The target is thiosulfate sulfurtransferase from Thorsellia.

Target sequence: MTQEFKAIGIEEARKLIEEGAVLLDIRDIQTYQMIRHANALHLTNDSVSHYLTTLEFESPILIVCYHGHSSQNVAQFFAESGFSAVFSVNGGMTAWAQLFPDDCIEGSL

Starting antibody Fv, each chain numbered sequentially: VH: DVHLQESGPGLVKPSQSLSLTCYVTGYSITSDYFWTWIRQFPGNKLEWMGYISFDGKTSYNPSLKNRISITRDTSKNQFFLKLNSVTAEDTASYYCAARHRRSLFALDYWGQGTTLTVSS VL: QIVLTQSPAIMSASPGEKVTLTCSASSTVSLDILYWYQQKPGSSPKLWIYSTSKLASGVPARFSGSGSGTSYSLTISSLEAEDGASYFCHQYSNGVYTFGGGTKLEIK

A model of the two together, with the target as the first chain:
């Protein structure tokens, strides 16, 4: 069977980040700059090759989008590429910023 | 560099199975790549059929799931396509190809293709 | 799965003309990761443009790619006779790779 990602809730995602998981935010640059998780790296068309080649396959990978839907496609991409622990975050940054605003920051890069 | 070459019977009768071999040289099929089958129909339409990965895991196009099997023989450095219950609609040129696990879905290497006709 | 539509199936143009080929997706392509392959008669497809706008090795600078969301294009700024080929767009989503139906570019 194919490698699979796992869809998880925000509280489980927060725990994984505390344990060293990498958080990749796939939202457009404007919404990413407006508000984002403090530990998020911006995954874009331009940066995806970099992360695909430099991240360890054993690193836990969290993918977040607006609402938790488009992140599943990207999570499947990473899982199929051989990453062993890949997660999509249910509710996305919309829910995350609402539930845990203290996890989030603003600002341009 | 990776070199891929397809081999098959050229002609298969309806309701039988087609079987193709991809010969891989220049790289071990147990490393780094997703060993892929793609076919091209007489109208030029391309279809991804599936792959077997460097670690032996398979993934298939859902449209073919009940008919397709992709396997490998690591001692011969070959991977195989089997498609059951063929009809004239399976007439196509068949390609093996390879995608690197760290690549952005680019199929970096392609074989030259082999034509398979399904006819009574 | 995402359906990629390329229209028209056949296009004719003369050397020196600007040519634009289009690819429409039935839904948004994640991260705008969309590919183009060139295929000449009797040959296997060759990667031509990757990740929407990046030229594969050896591709002439007269080629460019653009697009986002559901609308993508390949442009040849000044057509050369050697550019006559079929061009296919390609994407990955939900474990499935799909190709557009292709546009055959014929040189007048």
């Amino acid at each position: 069977m194919t490698q699979e990602f796992k869809a998880i809730g925000i509280e489980e995602a927060r725990k994984l980040i505390e344990e060293g998981a990498v958080l990749l935010d796939i939202r457009d640059i404007q919404t990413y700059q407006m508000i984002r998780h403090a530990n998020a790296l911006h995954l874009t068309n331009d940066s995806v090759s970099h992360y695909l080649t430099t991240l360890e396959f054993e690193s836990p990978i969290l993918i977040v989008c607006y609402h938790g839907h488009s992140s599943q496609n990207v999570a499947q991409f990473f899982a199929e590429s051989g990453f062993s622990a890949v997660f999509s975050v249910n509710g996305g940054m919309t829910a995350w910023a609402q539930l845990f605003p203290d996890d989030c920051i603003e600002g341009s890069l | 560099d990776v070199h891929l070459q397809e081999s098959g019977p050229g002609l298969v009768k309806p309701s039988q199975s087609l079987s193709l071999t991809c010969y891989v040289t220049g790289y071990s099929i147990t490393s780094d790549y997703f060993w892929t089958w793609i076919r091209q129909f007489p109208g030029n339409k391309l279809e991804w059929m599936g792959y077997i990965s460097f670690d032996g895991k398979t993934s298939y196009n859902p449209s073919l799931k009940n008919r397709i099997s992709i396997t490998r023989d690591t001692s011969k450095n070959q991977f195989f396509l089997k498609l059951n219950s063929v009809t004239a609609e399976d007439t196509a040129s068949y390609y093996c190809a390879a995608r690197h696990r760290r690549s952005l879905f680019a199929l970096d290497y392609w074989g030259q293709g082999t034509t398979l006709t399904v006819s009574s | 799965q995402i359906v990629l539509t390329q229209s028209p199936a056949i296009m004719s143009a003369s050397p020196g003309e600007k040519v634009t080929l289009t690819c429409s997706a039935s839904s948004t392509v994640s991260l705008d990761i969309l590919y183009w392959y060139q295929q000449k008669p009797g040959s296997s497809p060759k990667l031509w443009i990757y990740s929407t706008s990046k030229l594969a090795s050896g591709v002439p600078a007269r080629f460019s790619g653009s697009g986002s969301g559901t609308s993508y294009s390949l442009t040849i700024s000044s057509l050369e006779a050697e550019d006559g080929a079929s061009y296919f767009c390609h994407q990955y989503s939900n474990g499935v790779y799909t190709f557009g139906g292709g546009t055959k570019l014929e040189i007048k």

All structures, and all verdicts on whether binding rises, falls or holds, are computed rather than measured.

Round 1 tries VH L104->G in CDR-H3, where the leucine packs against target V48, S49 and F77. Affinity is expected to stay about the same, and the starting design is kept. Glycine only grazes target L52 and F77, but new packing by VH R102, VH F105 and VL I33 may offset the losses.

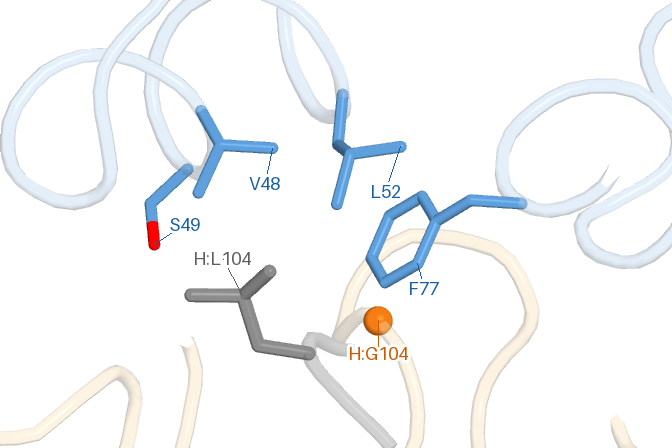
VH L104->G beside target V48, S49, L52 and F77, with the old side chain gray, the new one orange and target residues blue. Only one of the repeated predictions is pictured each time, with dashes for its possible hydrogen bonds; the text counts only contacts that most of the models share.

Round 2 makes VH D55->N in CDR-H2, where the aspartate brushes target Q3. This is expected to enhance affinity and becomes the best design so far. The asparagine has no steady contact and VH K57 leaves target Q3, so contacts do not explain the gain.

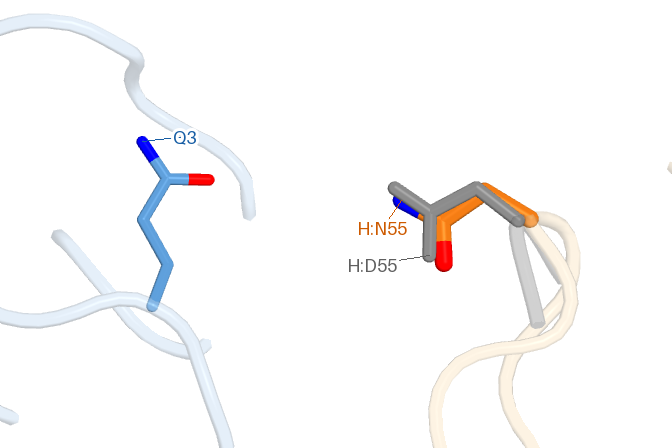
VH D55->N near target Q3.

Round 3 combines VH R101->L and R102->F in CDR-H3. Both arginines pack on target F57. VH R101 also hydrogen-bonds to the backbone of target S81, and VH R102 to that of target L52, T53 and L55. The pair is expected to reduce affinity sharply and is dropped. No reliable pose emerges, perhaps because neither hydrophobic side chain can donate hydrogen bonds.

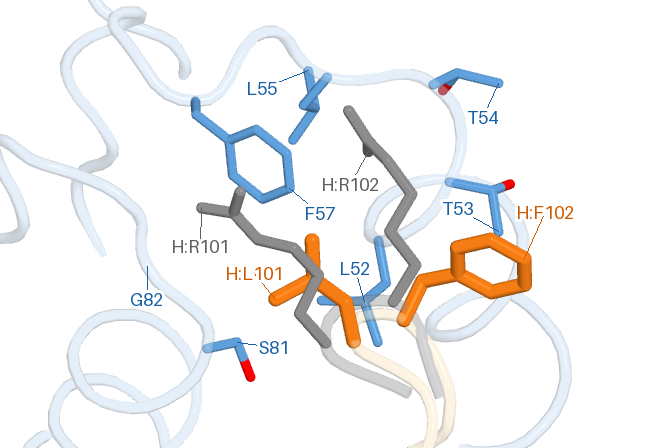
VH R101->L and R102->F laid onto the earlier pose, with target L52, T53, L55, F57 and S81.

Round 4 removes two hydroxyls through VH Y51->F (CDR-H2) and VL Y92->F (CDR-L3). Both tyrosines hydrogen-bond to target E80, and VL Y92 also packs on target F77. Affinity is expected to fall greatly, so both tyrosines stay. VL F92 packs on target Q76, F77 and E80, while VH F51 hardly reaches E80. Depriving that carboxylate of both donors is the likely cost.

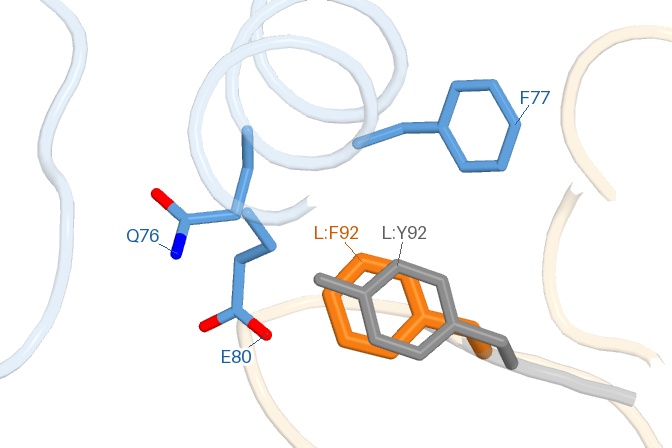
VL Y92->F with target Q76, F77 and E80.

Round 5 pairs VH R101->L with VL K54->L in CDR-L2. The arginine contacts target F57 and the S81 backbone, while the lysine skims target N45 and D46. A large reduction in affinity is expected, and neither is kept. The pose is again uncertain. Sharing VH R101->L with round 3 casts suspicion on that substitution, though it is never tested alone.

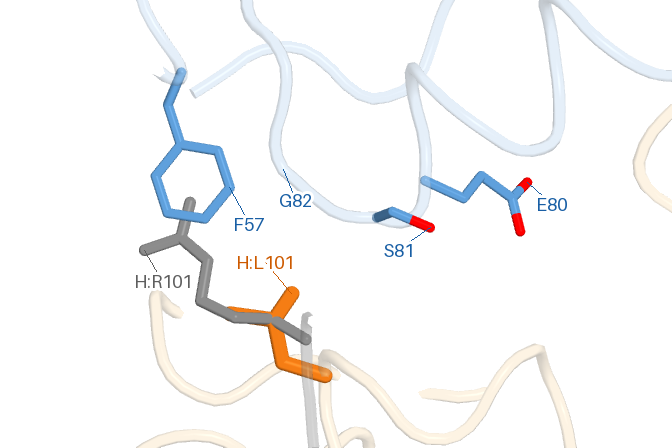
VH R101->L with target F57, E80, S81 and G82.

Round 6 tests VL S30->R in CDR-L1, replacing a serine that hydrogen-bonds to target N73. It is expected to reduce affinity severely and is discarded. The arginine lies against target S70 instead, VL L31 loses its contacts with target N45 and V48, and VH Y51 loses its bond to target E80. The long side chain probably unsettles the loop's fit.

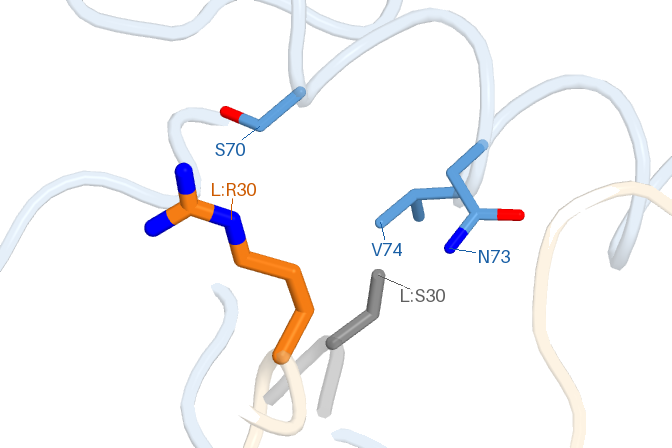
VL S30->R with target S70, N73 and V74.

Round 7 brings VH S103->Y and VL S30->A. The CDR-H3 serine lightly touches target L52 and F77, and the VL serine bonds to target N73. Expected affinity drops, so both serines remain. The tyrosine packs on target T53, but alanine makes no steady contact. Losing the N73 bond may contribute, as in round 6.

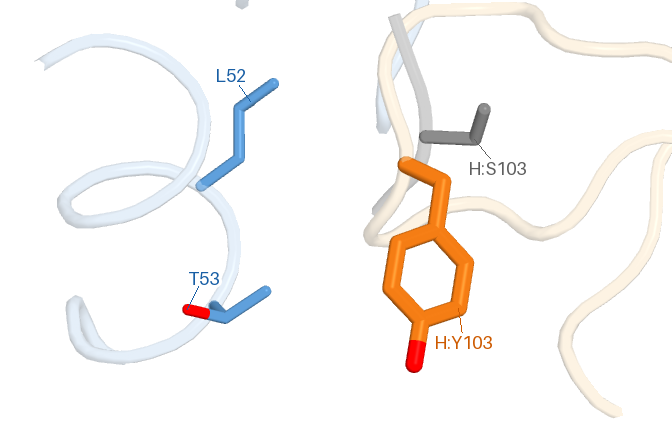
VH S103->Y with target L52 and T53.

Round 8 applies VH L104->K and VL L31->H. The VH leucine packs on target V48, L52 and F77, and the VL leucine on target I26, L43, V48 and V74. Together the substitutions are expected to reduce affinity greatly and are set aside. The model finds no dependable pose, plausibly because polar groups now face hydrophobic surfaces.

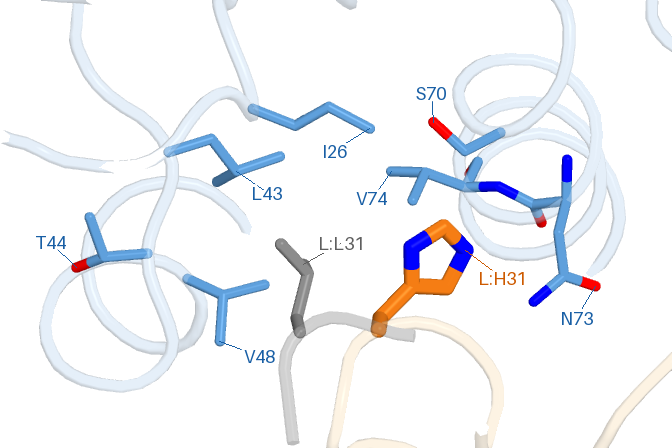
VL L31->H laid onto the earlier pose, with target I26, L43, V48 and V74.

Round 9 revisits VH L104->G, adding VL Y97->W in CDR-L3. The leucine rests on target V48, L52 and F77, while the tyrosine has no steady contact. The combination is expected to enhance affinity and is now the best design so far. Glycine makes only glancing contacts and tryptophan no steady ones. VH R101 gains a bond to the target G82 backbone, and VH F105 and VL I33 gain packing, although VL L31 and S51 lose bonds to target N45. Glycine alone was neutral on the starting design, so tryptophan may help indirectly, perhaps by repositioning the loops.

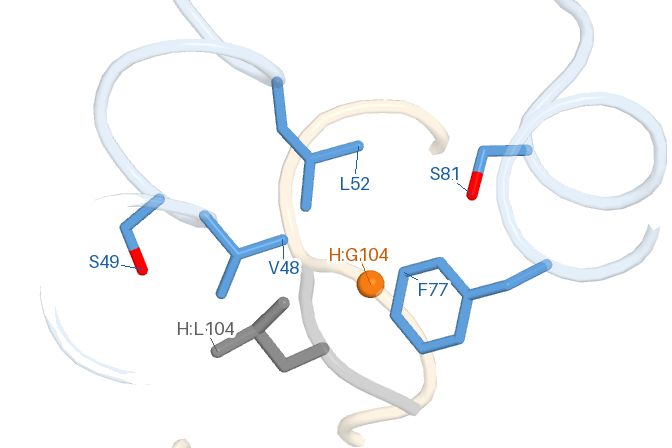
VH L104->G with target V48, S49, L52, F77 and S81.

Round 10 introduces VH R101->K and G104->E. The arginine contacts target F57 and the G82 backbone, and the glycine grazes target L52, F77 and S81. A steep loss of affinity is expected, and the pair is dropped. No trustworthy pose results. Lysine may be unable to reproduce arginine's hydrogen bonding, or glutamate may clash with the nonpolar surface.

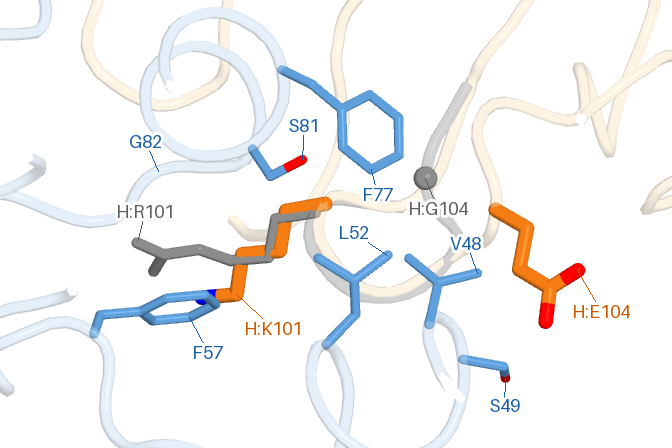
VH R101->K and G104->E with target L52, F57, F77, S81 and G82.

Round 11 makes VH S59->P (CDR-H2) and VL I33->W (CDR-L1). The serine just reaches target T2, and the isoleucine packs on target N45, V48 and F77. This is expected to reduce affinity and is not kept. Proline has no steady contact, while tryptophan packs on target V48, V74 and F77. The pose shifts, possibly to fit the larger ring, and hydrogen bonds from VH R99 to target E80 and from VL D32 to target N45 disappear.

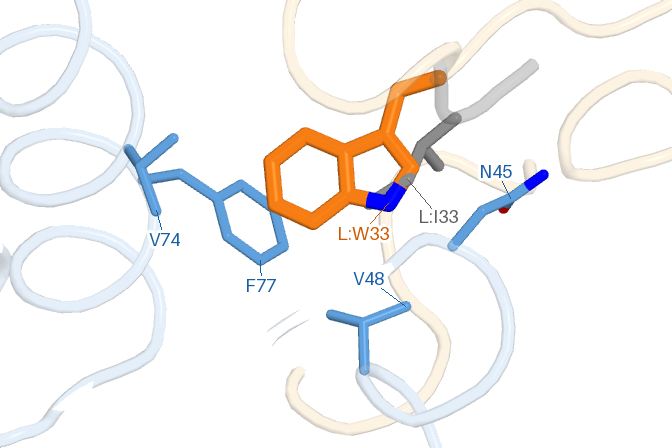
VL I33->W with target N45, V48, V74 and F77.

Round 12 tries VH R102->W and VL D32->T. The arginine bonds to the backbone of target L52, T53 and L55, and the CDR-L1 aspartate makes a backbone hydrogen bond to target N45. Affinity is expected to be much lower, so neither is carried forward. The complex cannot be placed with confidence. Tryptophan probably cannot replace the arginine's several bonds, though threonine may share the blame.

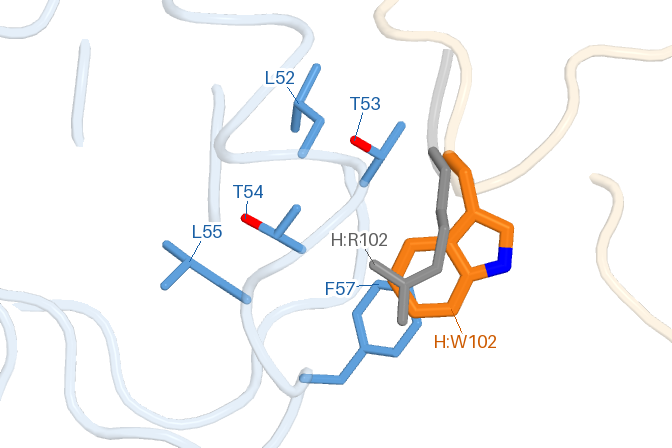
VH R102->W laid onto the earlier pose, with target L52, T53, T54, L55 and F57.

Round 13 combines VH R102->Y and VL I33->V. Besides bonding to the target backbone, the arginine packs on target T53 and F57, while the isoleucine contacts target N45, V48 and F77. The pair is expected to reduce affinity and is discarded. Tyrosine preserves the packing without the hydrogen bonds, and the shorter valine retains only target N45. Either loss could account for the decline.

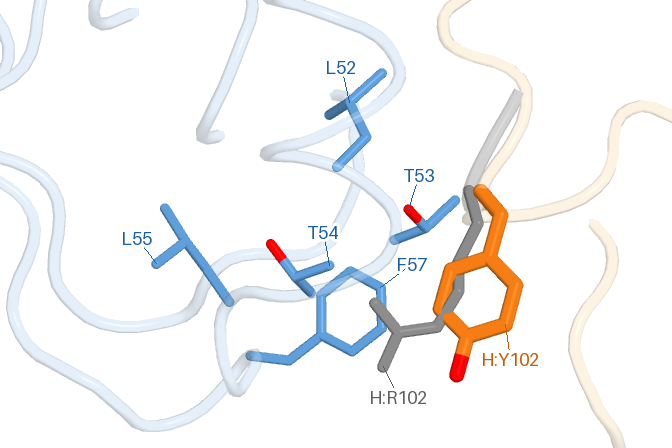
VH R102->Y with target L52, T53, T54, L55 and F57.

Round 14 pairs VH F105->G in CDR-H3 with VL Y92->F. Both original rings pack on target F77 and E80, and the tyrosine no longer hydrogen-bonds to E80. Enhanced affinity is expected, making this the best design so far. Glycine scarcely touches target F77, while VL F92 adds packing on target Q76. VH R99 gains a salt bridge to target E80, VH Y51 packs on that residue, and VL L31 regains its bond to target N45. Removing bulk may let E80 find better partners. Unlike in round 4, the VH Y51 hydroxyl remains.

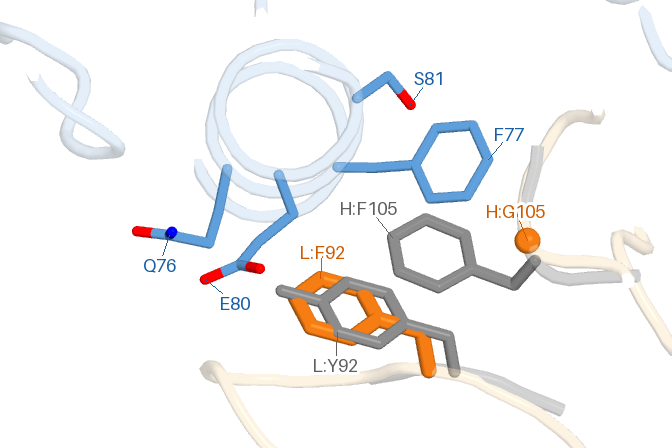
VL Y92->F and VH F105->G with target Q76, F77, E80 and S81.

Round 15 tests VH F54->H and N55->L in CDR-H2. The phenylalanine has no steady contact, and the asparagine brushes target Q3. The substitutions are expected to reduce affinity and are not adopted. Neither new residue holds a contact, and VL W97 actually gains a bond to target E80, so the contacts leave this result unexplained.

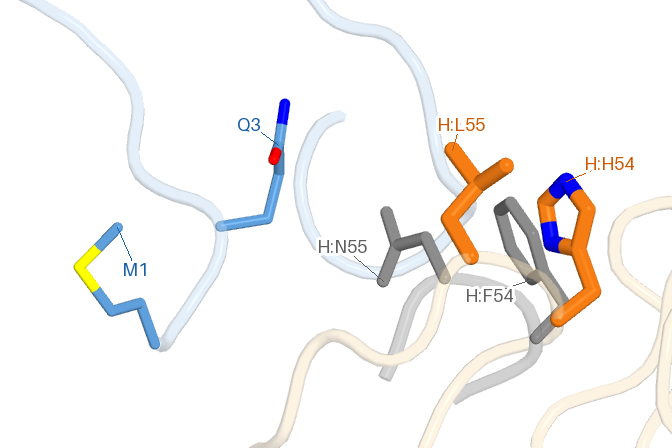
VH F54->H and N55->L near target M1 and Q3.

The best design overall comes from round 14 and carries VH D55->N, L104->G and F105->G with VL Y92->F and Y97->W. Its modelled interface is confident, and it is expected to have much higher affinity than the start.

Final sequence: VH: DVHLQESGPGLVKPSQSLSLTCYVTGYSITSDYFWTWIRQFPGNKLEWMGYISFNGKTSYNPSLKNRISITRDTSKNQFFLKLNSVTAEDTASYYCAARHRRSGGALDYWGQGTTLTVSS VL: QIVLTQSPAIMSASPGEKVTLTCSASSTVSLDILYWYQQKPGSSPKLWIYSTSKLASGVPARFSGSGSGTSYSLTISSLEAEDGASYFCHQFSNGVWTFGGGTKLEIK

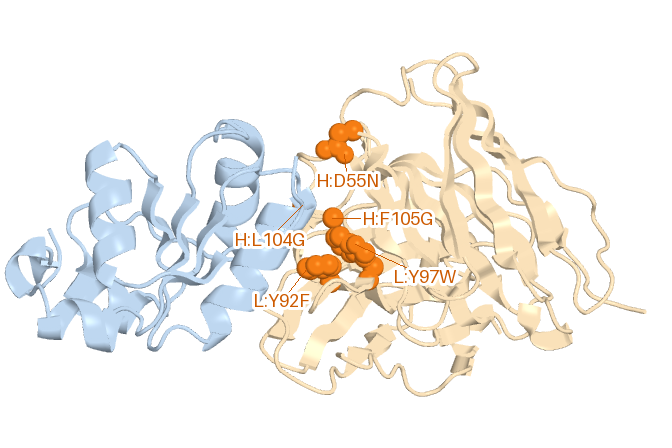
The final complex, with the target pale blue, the binder pale orange and side chains that differ from the start as orange spheres.

The predictions favor arginines at VH 101 and 102, packing on target F57 and hydrogen-bonding to the nearby backbone. Target E80 appears to want polar partners, supplied by VH Y51 and R99. The hydrophobic surface around target I26, L43, V48, V74 and F77 suits aliphatic VL L31 and I33 and aromatic VL F92. Along its edge, VL S30 and the VL N94 backbone bond to target N73, while VL S51 and the VL 31 and 32 backbone bond to target N45. Glycines fit at VH 104 and 105 in the combinations kept.

The predictions argue against arginine at VL 30 and against removing both hydroxyls that bond to target E80. On the evidence of paired substitutions, they also disfavor replacing VH R101 or R102, resizing VL I33, and putting charged or polar side chains at VH 104 or VL 31.